# A helical minibinder against a Pasteurellaceae DUF5376 domain-containing protein

Target sequence: MIVEFGYYDSSGKLAPRCVAKDSSDNARRAIATYILTLNDIDIVRLVLDDLKNSELTWKYIGTEAFDAFIDHNRVKLGFDLLDKCDEIDDESDHTEYLIPRKKLTYLLERWLAFIQKPIPDPDYVEIIDSEEAYK

Starting binder sequence: QRRRRRYLRRILRRRSNPRYRRIRRRFRRNYLRILSSGPDDDEFPEQVAEALKIFRAAADDLDDDDQ

Predicted complex (target, then binder):
């Protein structure tokens, strides 16, 4: 997938943003939004440590907005993936969005680098292709 | 910072709170509404960011309320 990193005005201050540039489906949009919700450098580092640990086959890596799990060579993402059977109701959304673990690792490495930079100007953008994870 | 490394623990504690579930479901509804509207790529991140900001403010208020 292709994402754009940039900035947006958040109540008078510039904040980092992530958007899917080839969003042909909701999976790509959800993945880009998951990245957007990871706006704390320390949290991104913790998630990356887990993604890079080849011994770790399962781990919860969700945010406030999305549930997310490492599951071997994939990451599963969704709104309500932690709900137990007795917590399921009419508004539950168990849709799973999938991304290869290596692709998310690459995107988050580039995101971590981006959010650590001083803001060069409000219109600065970076275009990231997750297929570069396989080089 | 060390205080921010408690983030994941805080998320898990919040997940057990029914009031938190309610505001999280509101965010989900707003998010899905934004997707079904079919906004331009440039407009979509701003609408999502605004919905996320409202959600985070409500979640932070729950941590400060009547605890």
């Amino acid at each position: 997938m292709i994402v754009e990193f940039g900035y947006y005005d958040s109540s008078g201050k510039l904040a980092p943003r992530c958007v899917a540039k080839d969003s042909s489906d909701n999976a790509r949009r959800a993945i880009a939004t998951y990245i957007l919700t990871l706006n704390d450098i320390d949290i991104v580092r913790l998630v990356l440590d887990d993604l890079k640990n080849s011994e770790l086959t399962w781990k919860y890596i969700g945010t406030e907005a999305f549930d997310a799990f490492i599951d071997h060579n994939r990451v599963k993402l969704g709104f309500d993936l932690l709900d137990k059977c007795d917590e399921i109701d009419d508004e539950s959304d168990h849709t799973e969005y999938l991304i290869p673990r290596k692709k998310l690792t690459y995107l988050l490495e580039r995101w971590l680098a981006f959010i650590q930079k001083p803001i060069p100007d409000p219109d600065y953008v970076e275009i990231i292709d997750s297929e570069e994870a396989y080089k | 910072q060390r205080r921010r490394r408690r983030y994941l623990r805080r998320i898990l504690r919040r997940r057990s709170n029914p009031r938190y579930r309610r505001i999280r479901r509101r965010f989900r509804r707003n998010y899905l509404r934004i997707l079904s509207s079919g906004p331009d790529d440039d407009e979509f991140p701003e609408q999502v960011a605004e919905a996320l900001k409202i959600f985070r403010a409500a979640a932070d208020d729950l941590d400060d309320d009547d605890q």

## The site

The binder starts with three helices on the target. Helix 1 lies against target Ile43, Thr63 and Glu64. Helix 2 covers target Ala65, Phe66 and Phe79 and reaches an acidic rim that includes Asp80 and Glu91. Helix 3 meets target Tyr8, Val19 and Thr37.

All structures and binding effects here come from computation, not experiment. Each variant mutates the best design so far, and its mutations carry forward only if it ranks better.

## Contacts along the three helices

Leu8Gly with Leu52Glu ranks worse than the starting design. The variant cannot be placed reliably on the target, so any explanation is tentative. Glutamate puts a charge where leucine rested against target Thr37, while glycine may destabilize helix 1.

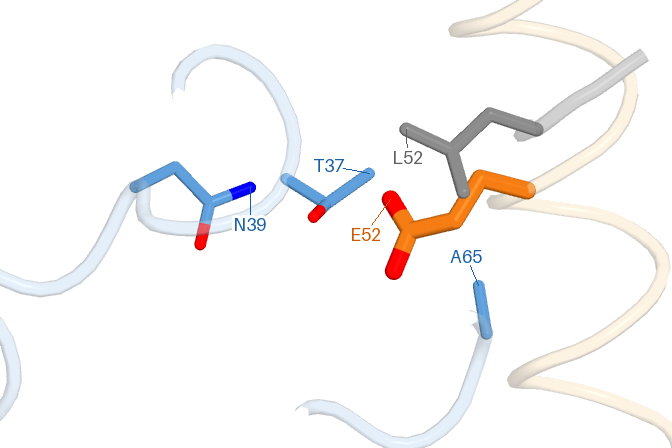
Leu52Glu beside target Thr37, Asn39 and Ala65, with the old side chain gray, the new one orange and target residues blue. Only one of the repeated predictions is pictured each time, with dashes for its possible hydrogen bonds; the text goes by what most predictions agree on, which may be fewer bonds.

Arg4Glu with Phe44Ala leaves the ranking about the same. Binder residue 4 goes from grazing target Ile43 to touching Leu46 and pairing with Lys59, but sits near the like charge of target Asp50. Alanine gives up the packing against target Arg29. The gains and losses may cancel.

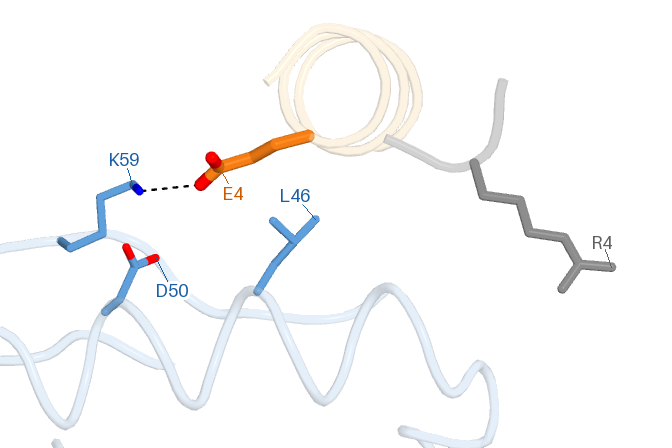
Arg4Glu near target Leu46, Asp50 and Lys59, with the old binder laid onto the new pose.

Arg5Asp with Arg24Ser is predicted to weaken binding, and no dependable bound arrangement emerges. Binder Arg5 had no stable partner, whereas Arg24 hydrogen-bonded to the backbone of target Glu64, Ala65 and Phe79 and formed a salt bridge with Asp80. Serine is probably too short to sustain that network.

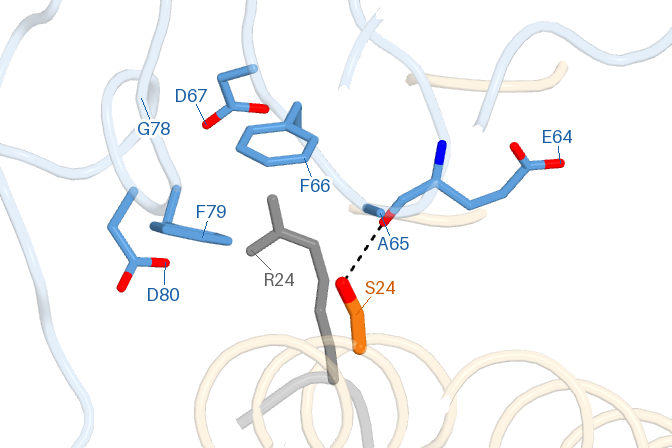
Arg24Ser among target Glu64, Ala65, Phe79 and Asp80.

Combining Arg5Glu and Arg28Lys makes little difference to the ranking. Binder residue 5 stays out of contact. Lysine keeps arginine's packing on target Phe79 and its hydrogen bond to the Glu91 backbone, and adds a salt bridge to target Asp80.

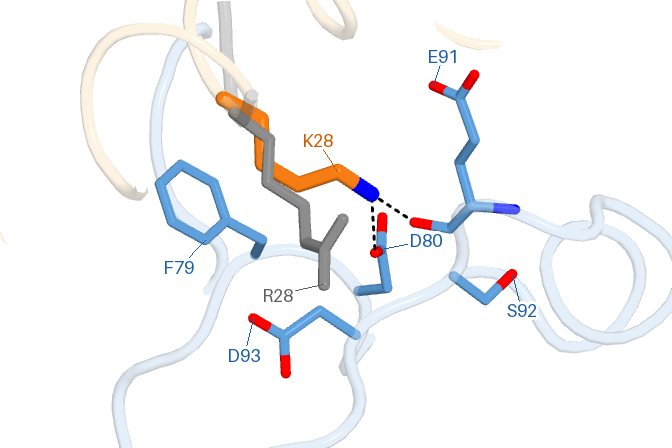
Arg28Lys beside target Phe79, Asp80 and Glu91.

The variant with Arg4Phe and Arg24Lys is predicted to bind more weakly. Phenylalanine finds a hydrophobic patch at target Ile43, Leu46 and Val47. Lysine, however, switches its salt bridge from target Asp80 to Asp67, and of the backbone hydrogen bonds keeps only that to Phe79. Its single amino group probably cannot replace arginine's broad, multi-donor guanidinium.

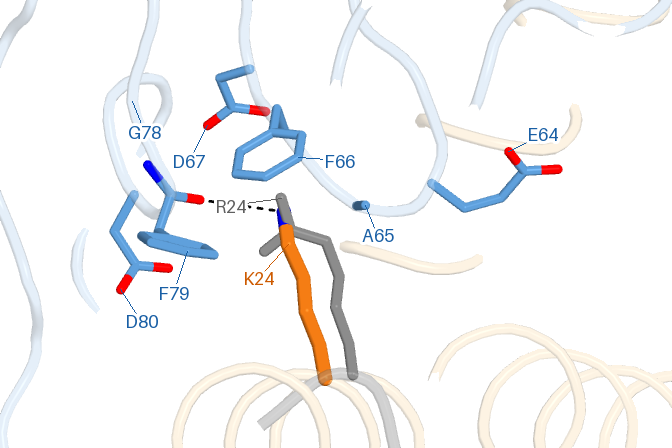
Arg24Lys among target Glu64, Ala65, Asp67, Phe79 and Asp80.

Tyr31Leu with Ala49Tyr ranks worse. Leucine still fits against target Thr33, Phe66 and Phe79, but has no hydroxyl to bond with Thr33 or the backbone of target Arg29 and Ala30. That loss may outweigh the new tyrosine's reach beyond target Tyr8 to Ser10.

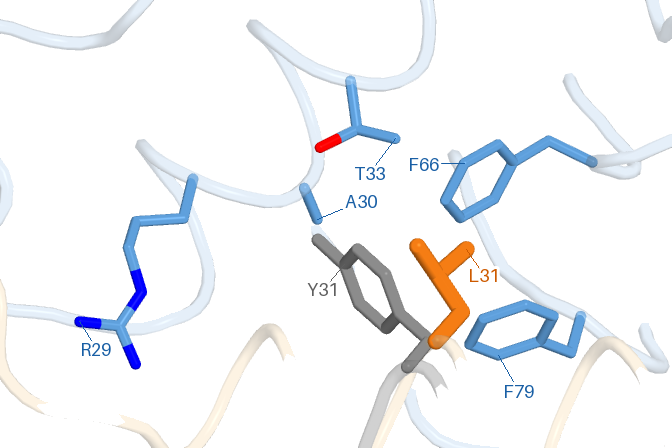
Tyr31Leu among target Arg29, Ala30, Thr33, Phe66 and Phe79.

Together, Arg24Lys and Arg56Lys are predicted to weaken binding. Binder Lys24 again loses the bonds to target Glu64, Ala65 and Asp80. Binder Lys56 lets go of the target Thr37 backbone and only brushes Glu64. Both mutations preserve charge, which suggests that hydrogen-bond geometry matters at one or both positions.

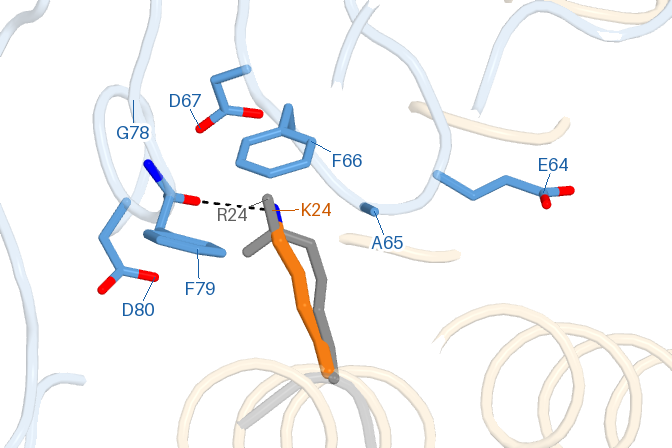
Arg24Lys beside target Glu64, Ala65, Asp67, Phe79 and Asp80.

## Helix 3, its preceding loop and helix 1

Phe44Leu with Phe55Met ranks level with the best design so far. Leucine trades packing on target Arg29 for a glancing contact with Val19, while methionine covers target Glu64 and Ala65 as phenylalanine did. Neither aromatic ring appears essential here.

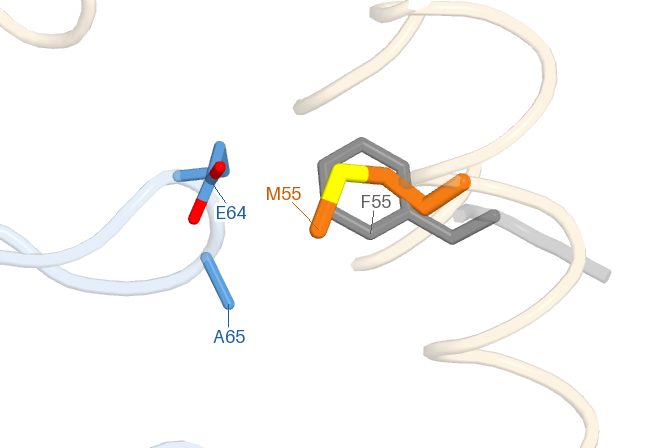
Phe55Met against target Glu64 and Ala65.

With Pro39Leu and Lys53Ser, predicted binding is essentially unchanged. The binder loop gains a hydrogen bond from its backbone to target Arg29, and serine drops lysine's bond to target Ser11. These effects may be small or may offset each other.

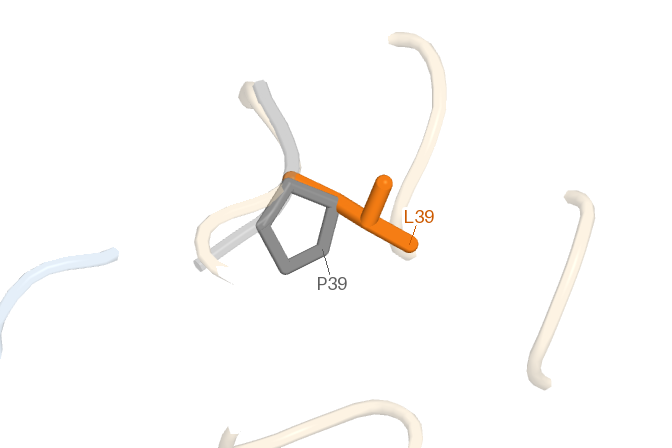
Pro39Leu, with no target residue near enough to be drawn.

Leu8His with Pro45Phe ranks far better, and both mutations carry forward. Proline touched only target Val19, whereas phenylalanine spreads across target Tyr8, Arg17, Val19 and Leu36. Histidine settles against target Tyr60 and Ile61, where leucine had no lasting contact. Burying more surface at two separate patches plausibly explains the gain, though neither mutation is tested alone.

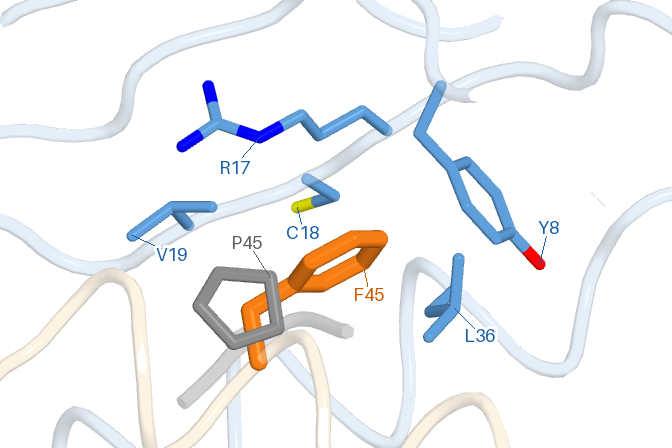
Pro45Phe among target Tyr8, Arg17, Val19 and Leu36.

On this new background, Ile11Met with Leu12Val ranks about the same. Methionine keeps the contacts with target Thr63 and Glu64, but binder residues 8, 11 and 12 all lose their packing on target Tyr60. That packing may be dispensable, or offset by a new hydrogen bond from binder Tyr7 to the target Gly62 backbone.

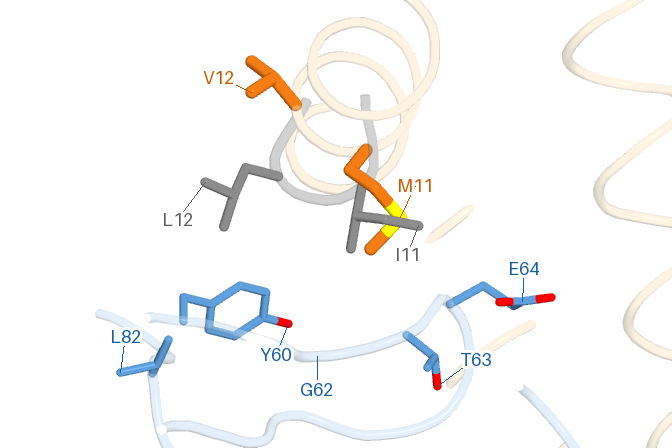
Ile11Met and Leu12Val near target Tyr60, Thr63 and Glu64.

## Helix 2 and its flanking contacts

Tyr31His with Leu32Tyr is predicted to bind more weakly. Histidine hydrogen-bonds to target Thr33 but loses tyrosine's contacts with target Phe66 and the Ala30 backbone. Binder residue 32 touches target Asp93 either way. As with Tyr31Leu, a shorter side chain may fail to combine ring packing with a bond to the target backbone.

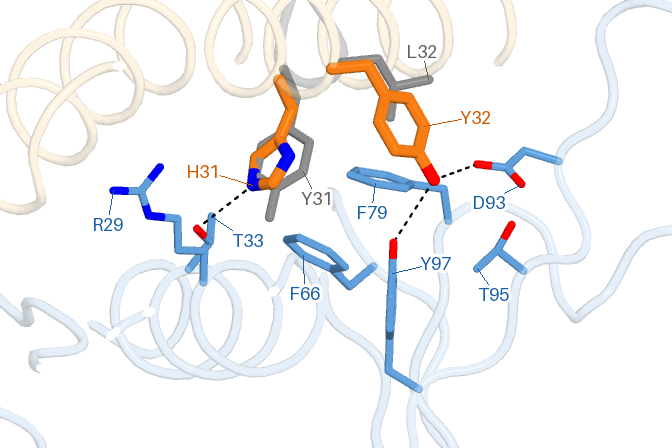
Tyr31His and Leu32Tyr near target Thr33, Phe66, Phe79 and Asp93.

The pairing of Leu35Phe and Phe44Met ranks worse. Binder residue 35 moves its packing from target Asn26 to Arg29, which the new methionine only skims. Binder Pro39 loses its bond to that arginine, and binder Asp41 loses contacts with target Lys21 and Ser23, so the repacking may unsettle the start of helix 3.

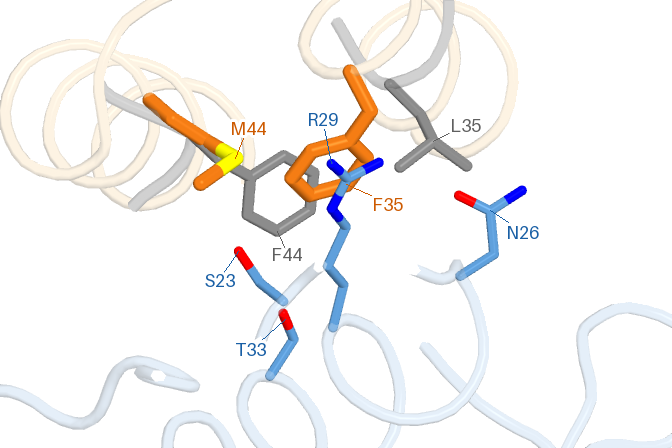
Leu35Phe and Phe44Met near target Ser23, Asn26, Arg29 and Thr33.

Arg4Leu with Arg28Lys is predicted to strengthen binding, and this variant becomes the best design so far. Leucine stays on target Leu46, a suitable nonpolar partner, but gives up a salt bridge to Asp49. Lysine retains the main contacts with target Phe79, Asp80 and Glu91. The contacts do not clearly explain the gain. Arg28Lys made little difference alongside Arg5Glu, but on another background, so neither mutation can take sole credit.

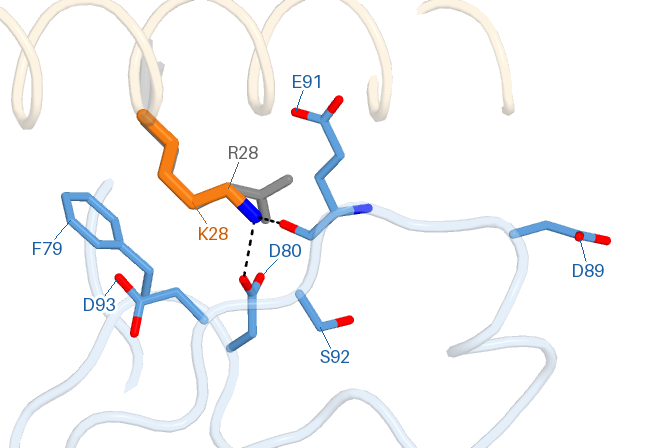
Arg28Lys near target Phe79, Asp80, Glu91 and Asp93.

## The outer helices and the loop

Gln1Phe with Arg56Ala ranks worse. Binder residue 1 loses only a faint contact with target Leu46. Alanine removes both a hydrogen bond to the target Thr37 backbone and a salt bridge to Glu64, which is the likelier cause.

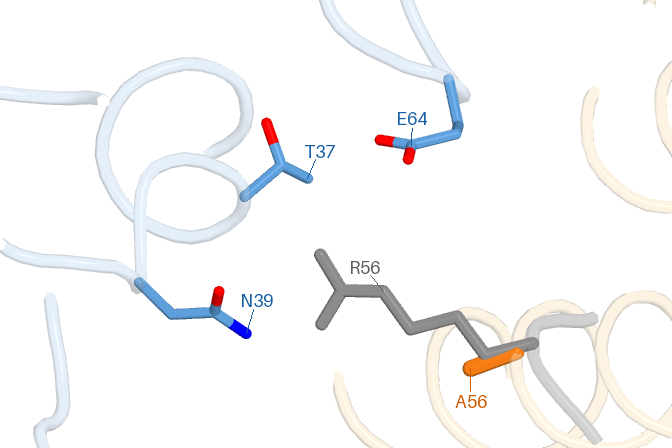
Arg56Ala beside target Thr37, Asn39 and Glu64.

The variant carrying His8Arg and Pro39Leu is predicted to bind far more weakly. Histidine lay against target Tyr60 and Ile61 and hydrogen-bonded to the Gly62 backbone. Arginine instead reaches target Leu46 and Asp50, close to the positive charge of Lys59, and binder Arg24 loses backbone bonds to target Ala65 and Phe79. Pro39Leu keeps the loop's bond to target Arg29 and was tolerated earlier, so His8Arg is the stronger suspect.

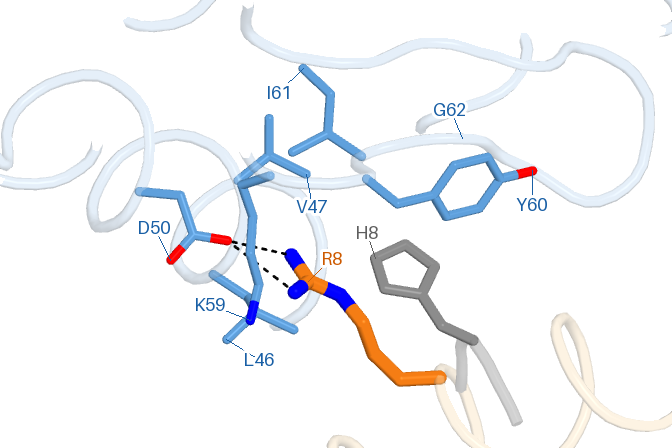
His8Arg among target Leu46, Asp50, Lys59, Tyr60, Ile61 and Gly62.

Pro39Leu with Asp61Ala has no appreciable effect on the ranking. The loop backbone still bonds to target Arg29, and binder residue 61 has no stable partner before or after. This supports the inference that His8Arg drove the preceding loss.

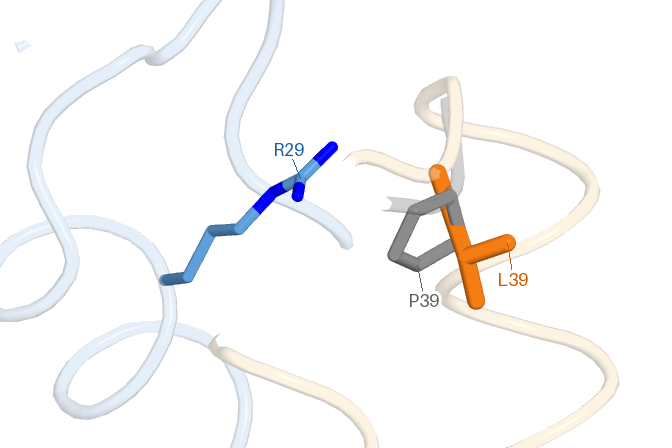
Pro39Leu beside target Arg29.

## The whole interface

The best design overall carries Arg4Leu, Leu8His, Arg28Lys and Pro45Phe. It ranks far better than the start, and its interface is predicted with confidence.

Final binder sequence: QRRLRRYHRRILRRRSNPRYRRIRRRFKRNYLRILSSGPDDDEFFEQVAEALKIFRAAADDLDDDDQ

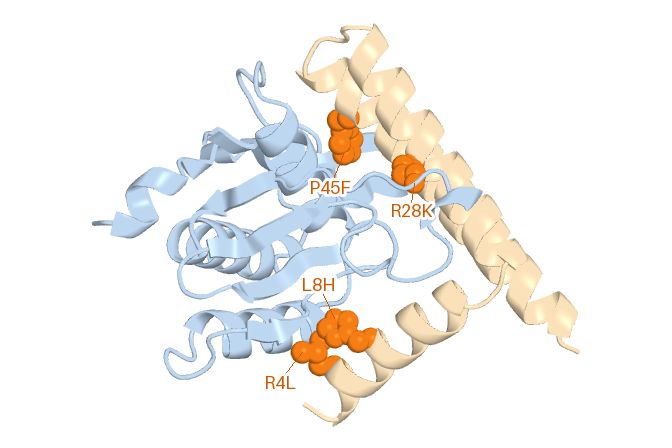
The final complex, with the target pale blue, the binder pale orange and side chains that differ from the start as orange spheres.

The predictions favor a binder that combines ring packing with hydrogen bonds to the target backbone. On helix 2, that means arginine at position 24, bridging target Glu64, Ala65, Phe79 and Asp80, and tyrosine at 31, reaching target Phe66 and Ala30. On helix 3, they favor phenylalanine at 45 for the patch around target Val19 and Leu36, arginine at 56 for target Thr37 and Glu64, and probably a nonpolar side chain at 52. On helix 1, histidine at 8 suits target Tyr60 to Gly62. Binder Leu4 and Lys28 are favored as a pair, while binder positions 11, 39 and 55 tolerate the replacements tried.

Because the mutations come in pairs, these assignments remain inferences. The predictions disfavor shortening binder residues 24, 31 or 56, placing glycine or arginine at 8, putting an acid at 52, and probably enlarging residue 35. Preserving a charge or adding a salt bridge does not appear to make up for lost bonds to the target backbone.